Q: What surface does the binder cover on this galactokinase from Chloroflexota?

Target: MSVRDIVLKTFQESFGEAPTLLARAPGRVNLIGEHTDYNDGFVLPAAIDRAVYVAASPRDDDRVSIVSVDFKGKTTFSLDELDDPDLPPWSKYPRGALWWLDEQGHILPGFNAVIGGDIPVGAGLSSSAAVEVVMIELGLALVGAEMSQTEKALGGVEVEHKFIGMPCGVMDQMASALGVANHALLIDCRSLEATPVPLPRGVSIVIMDTAKQRGLVDSEYAKRREQCEEAAEILEVEALRDATREQVEAARQQLGDVLYRRAKHVVSEDLRVQATIMALRANSLKTVGQALRESHASLRDDYEVSCYELDVIADIANQQPGCYGARMTGGGFGGCAVALVADEAVEAFVKSVGPAYTQKTKLTPQLYVCQAAAGSGVETL

Starting binder: MEESWEEMAELFIEYVINDDKEAFEKFMEVAKEAGISEDELIEMFKSQNVNLDEYILKMIEEFYS

A: A mostly helical patch with some strand and loop, mixing hydrophobic and charged side chains. All structures and outcomes here are computed, with binding changes reflecting how a structure predictor rates each mutant's interface. Each mutant is compared with the parent sequence, the best design so far.

Q: In a binder loop, Asn51 only grazes target Phe42, Arg241 and Gln274. What does Asn51 to Tyr do?

A: The modelled interaction gets much stronger, and this becomes the parent sequence. Tyr51 rests against Phe42 and Gln274, with a backbone hydrogen bond to the latter. The ring probably covers surface that Asn cannot. Nearby, binder Asn49 gains a hydrogen bond to target Arg281.

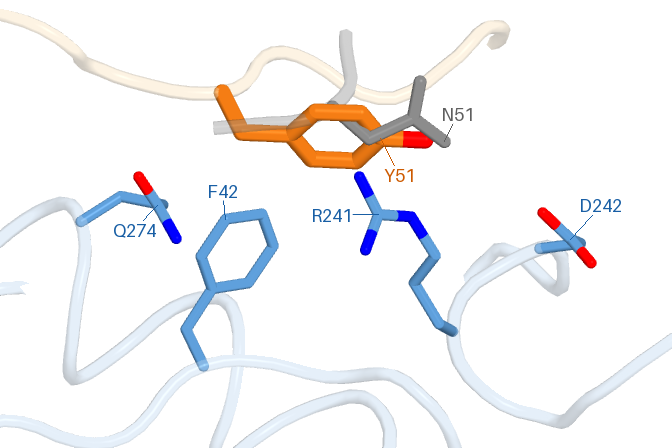
Asn51 to Tyr near Phe42 and Gln274, with the old side chain gray, the new one orange and target residues blue. Dashes in these pictures mark polar contacts in a single prediction; only those that persist from model to model count as bonds in the text.

Q: Phe12, in the binder's first helix, touches target Met278. What about Phe12 to Arg?

A: It ranks far lower, with no reliable binding pose. A charge presumably suits this hydrophobic spot poorly.

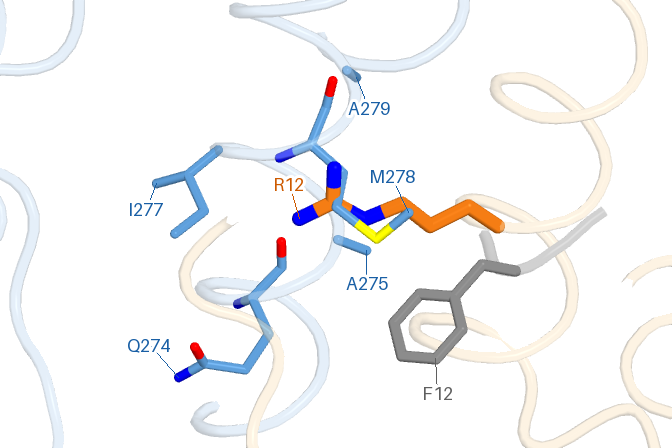
Phe12 to Arg, overlaid on the parent pose near Met278.

Q: And Ile17 to Tyr, where that helix meets target Gln290 and Ala291?

A: This scores far below the parent sequence and cannot be placed with confidence. The ring may be too bulky.

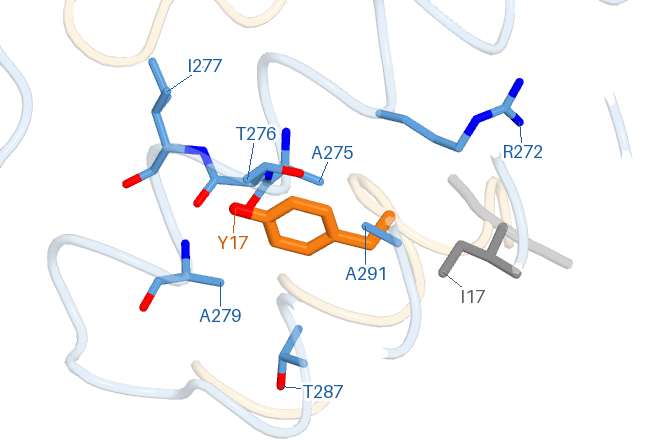
Ile17 to Tyr, overlaid on the parent pose near Ala275 and Ala291.

Q: Loop residue Asp19 forms a salt bridge with target Arg245 but lies near the like-charged Glu246. How does Asp19 to Asn fare?

A: The modelled interaction gets weaker. Asn still touches Arg245, but the lost salt bridge apparently outweighs any relief from repulsion.

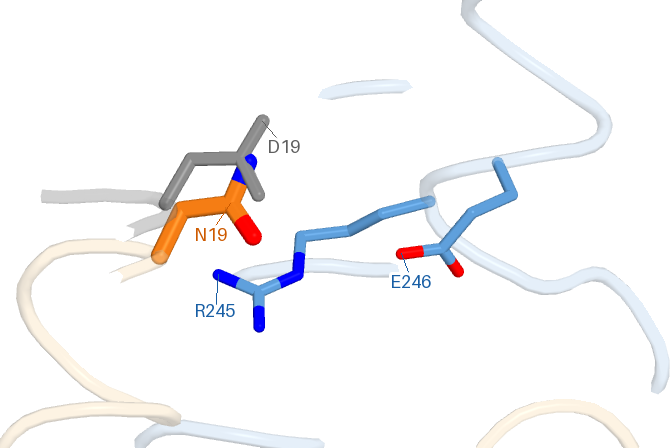
Asp19 to Asn beside Arg245 and Glu246.

Q: Back at Ile17, against target Gln290 and Ala291, what about Leu?

A: It ranks higher and is carried forward. Leu keeps those contacts and adds Arg272 and Ala275, probably because its branching fits better.

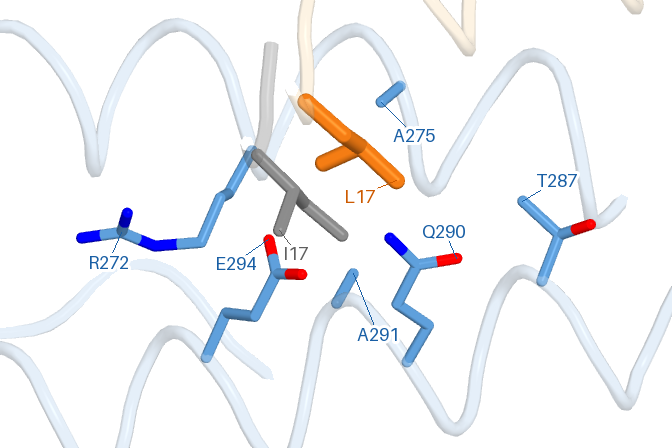
Ile17 to Leu among Arg272, Ala275, Gln290 and Ala291.

Q: Suppose Trp5 to Phe, Asp19 to Asn, Asn49 to Ala and Tyr55 to His come together. On the target, Trp5 touches Met278, Asp19 Arg245, Asn49 Thr195 and Arg281, and Tyr55 Thr244 and Glu246.

A: The ranking hardly moves, so the parent sequence stays. Phe5 has no stable contact and Ala49 loses Arg281, while Asn19 hydrogen-bonds to Arg245 and His55 to Glu246. Gains and losses may cancel.

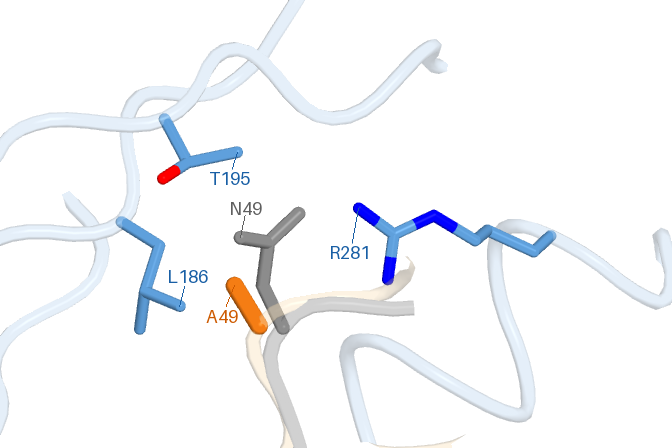
Asn49 to Ala near Leu186, Thr195 and Arg281.

Q: What if Asp19 to Asn and Tyr55 to His instead accompany Asn49 to Gly and Val16 to Leu? Val16 touches target Leu271, and its backbone hydrogen-bonds to Arg245.

A: This scores level with the parent sequence and is not kept. Leu16 retains the backbone bond but trades Leu271 for Gln274 and Ala275, while Gly49 makes only glancing contact. The individual effects cannot be separated.

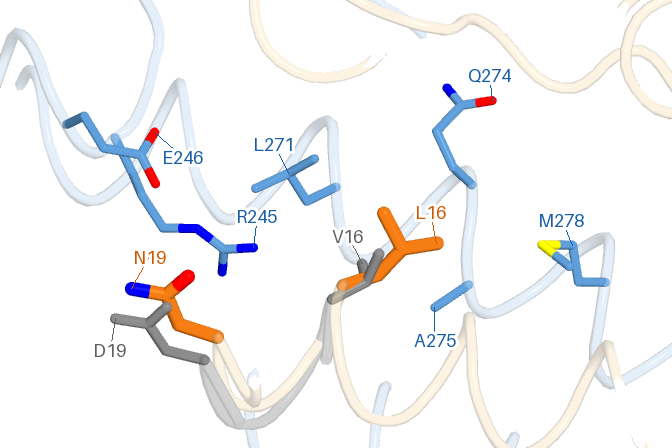
Val16 to Leu and Asp19 to Asn near Arg245, Leu271 and Gln274.

Q: Tyr55, in the binder's fourth helix, lies against target Thr244 and Glu246. What about Tyr55 to Met alone?

A: The modelled interaction is essentially unchanged, and Tyr stays. Met touches the same residues, so a ring seems unnecessary here.

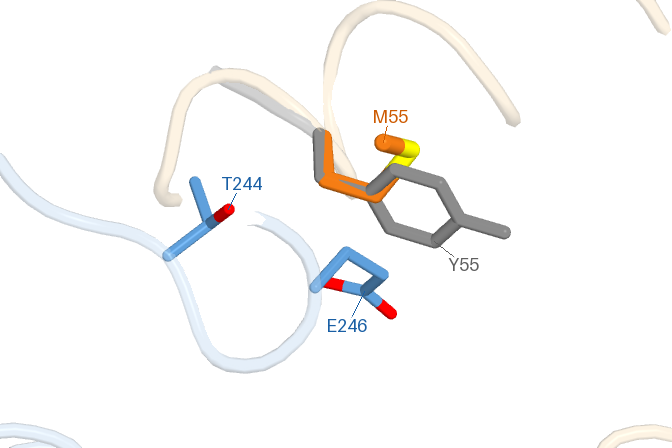
Tyr55 to Met beside Thr244 and Glu246.

Q: And Tyr51 to Lys, against target Phe42 and Gln274?

A: That ranks far lower. Lys keeps Phe42 and the backbone bond but brings a positive charge near target Arg241, a likely source of repulsion.

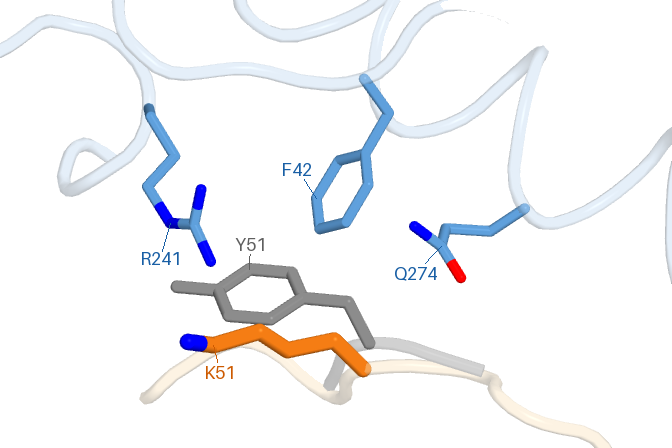
Tyr51 to Lys near Phe42, Arg241 and Gln274.

Q: What does Phe12 to Trp do at target Met278?

A: The modelled interaction gets much weaker. Trp still reaches Met278, but binder Phe45 loses it, and Val50 loses target Ile277. The larger ring may displace its neighbours.

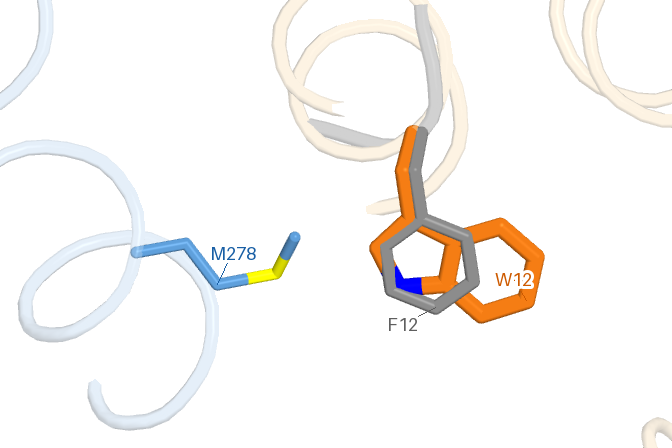
Phe12 to Trp beside Met278.

Q: Consider Ala9 to Asn, Ile13 to Thr, Val16 to Leu and Asp20 to Ser. On the target, Ala9 brushes Met278, Ile13 touches Ala275, Met278 and Ala279, Val16 meets Arg245 and Leu271, and Asp20 has no lasting contact.

A: The mutant scores above the parent sequence and replaces it. Asn9 settles against Met278, Thr13 gives up Ala279, Leu16 shifts to Gln274 and Ala275 while holding Arg245, and Ser20 stays free. The helix may sit better, but no single replacement can be credited.

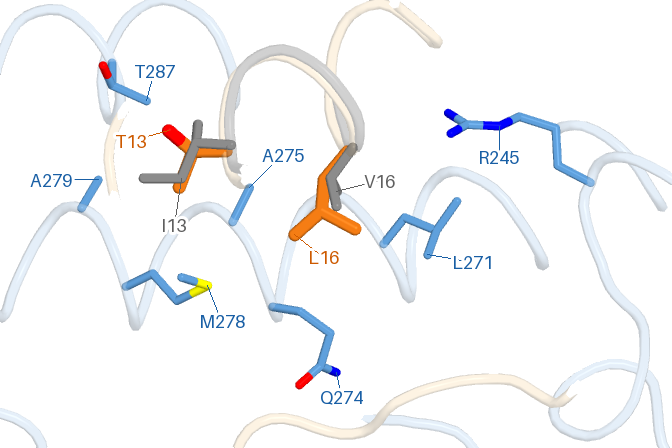
Val16 to Leu and Ile13 to Thr near Gln274, Ala275 and Met278.

Q: Loop residue Asp53 touches target Thr244. How does Asp53 to Leu fare?

A: It ranks far lower. Leu contacts Phe42 instead, while binder Val50 loses Ile277 and Tyr55 loses Glu246, suggesting that the loop shifts.

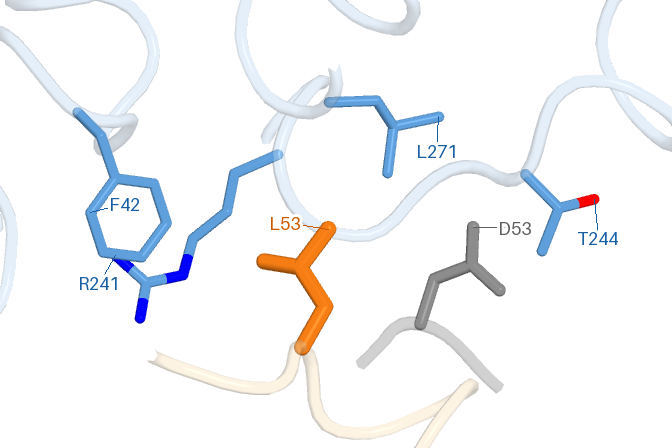
Asp53 to Leu near Phe42 and Thr244.

Q: What about Tyr51 to His, at target Phe42 and Gln274?

A: They score about equally, and Tyr remains. His keeps Phe42 and the backbone bond to Gln274, so a smaller ring appears sufficient.

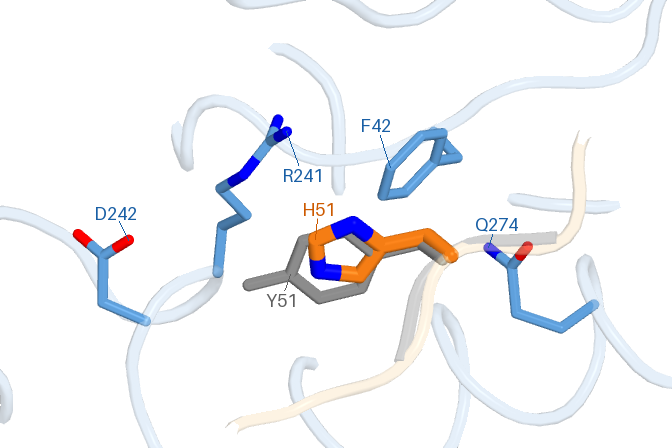
Tyr51 to His near Phe42, Arg241 and Gln274.

Q: Take Asn18 to Lys, Asp19 to Gln, Val50 to His and Tyr51 to Ser. On the target, Asn18 hydrogen-bonds to Gln290, Asp19 pairs with Arg245, Val50 touches Ile277 and Met278, and Tyr51 meets Phe42 and Gln274.

A: The mutant scores far below the parent sequence, and no dependable pose emerges. Removing the salt bridge and the ring together plausibly contributes, though the blame cannot be divided.

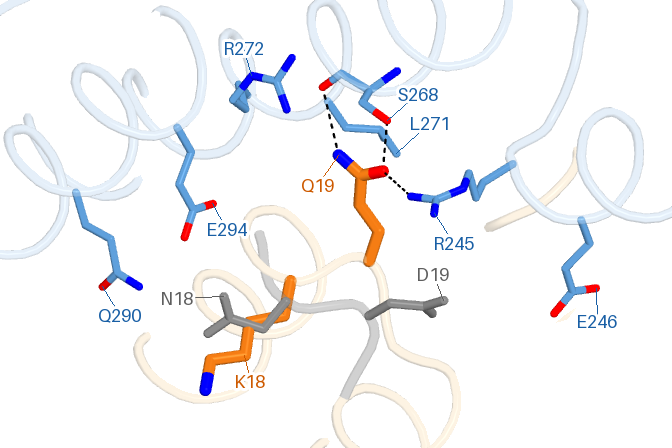
Asp19 to Gln and Asn18 to Lys near Arg245, Glu246 and Gln290.

Q: Asn49 touches target Thr195 and hydrogen-bonds to Arg281. What about Asn49 to Glu?

A: The modelled interaction gets weaker. Glu keeps Thr195 but loses the hydrogen bond and forms no salt bridge. Ala and Gly also lose that bond in mutants that hold level, so Glu's length or charge may matter too.

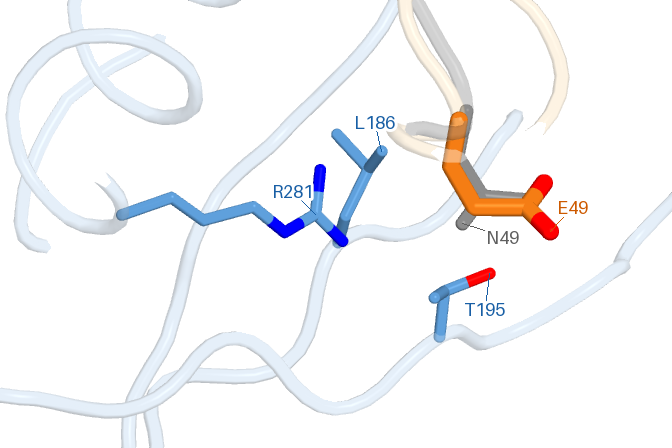
Asn49 to Glu near Thr195 and Arg281.

Q: And Lys21 to Arg, Asn49 to Tyr, Val50 to Ala and Tyr55 to Phe? Lys21 has no regular partner, while on the target Asn49 meets Thr195 and Arg281, Val50 Ile277 and Met278, and Tyr55 Thr244 and Glu246.

A: It ranks far lower. Arg21 stays free and Phe55 keeps its contacts, but Tyr49 moves onto Met278, Ala50 scarcely reaches the target, and binder Thr13 and Phe45 lose Met278. Disrupted packing there is a plausible cause.

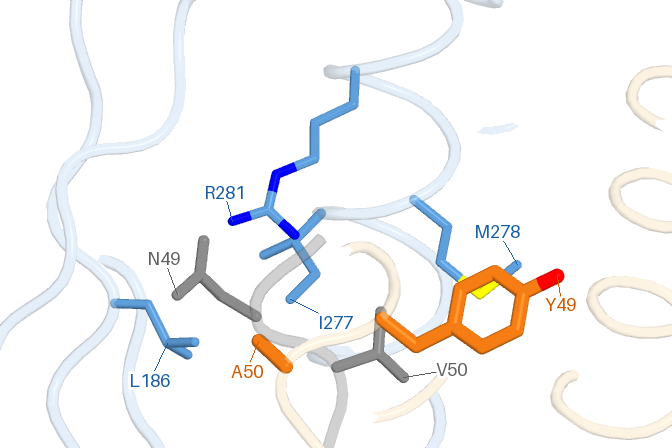
Asn49 to Tyr and Val50 to Ala near Ile277 and Met278, with the parent overlaid on the new pose.

Q: Which design comes out best?

A: The one with Asn9, Thr13, Leu16, Leu17, Ser20 and Tyr51, which ranks far above the start and has a confidently predicted interface.

Final binder: MEESWEEMNELFTEYLLNDSKEAFEKFMEVAKEAGISEDELIEMFKSQNVYLDEYILKMIEEFYS

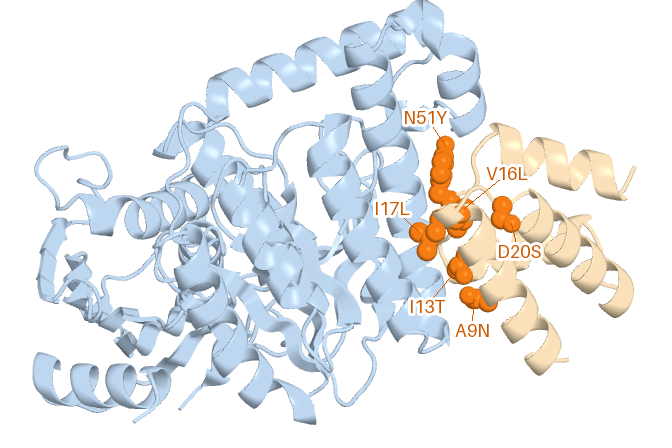
The final complex, with the target pale blue, the binder pale orange and changed side chains as orange spheres.

Q: What does this target want from a binder?

A: The predictions favor close packing around target Met278, with binder Phe12 supported by Phe45 and Val50. They favor Leu17 against target Ala275 and Ala291, and a Tyr or His ring at binder position 51 against Phe42. Among the binder's polar residues, they favor Asp19 paired with Arg245, Asn49 by Arg281 and Asp53 by Thr244. Asn9, Thr13, Leu16 and Ser20 are supported only as a group, and position 55 accepts Met. The replacements to avoid are Arg or Trp at 12, Tyr at 17, Asn alone at 19, Glu at 49, Lys at 51 and Leu at 53.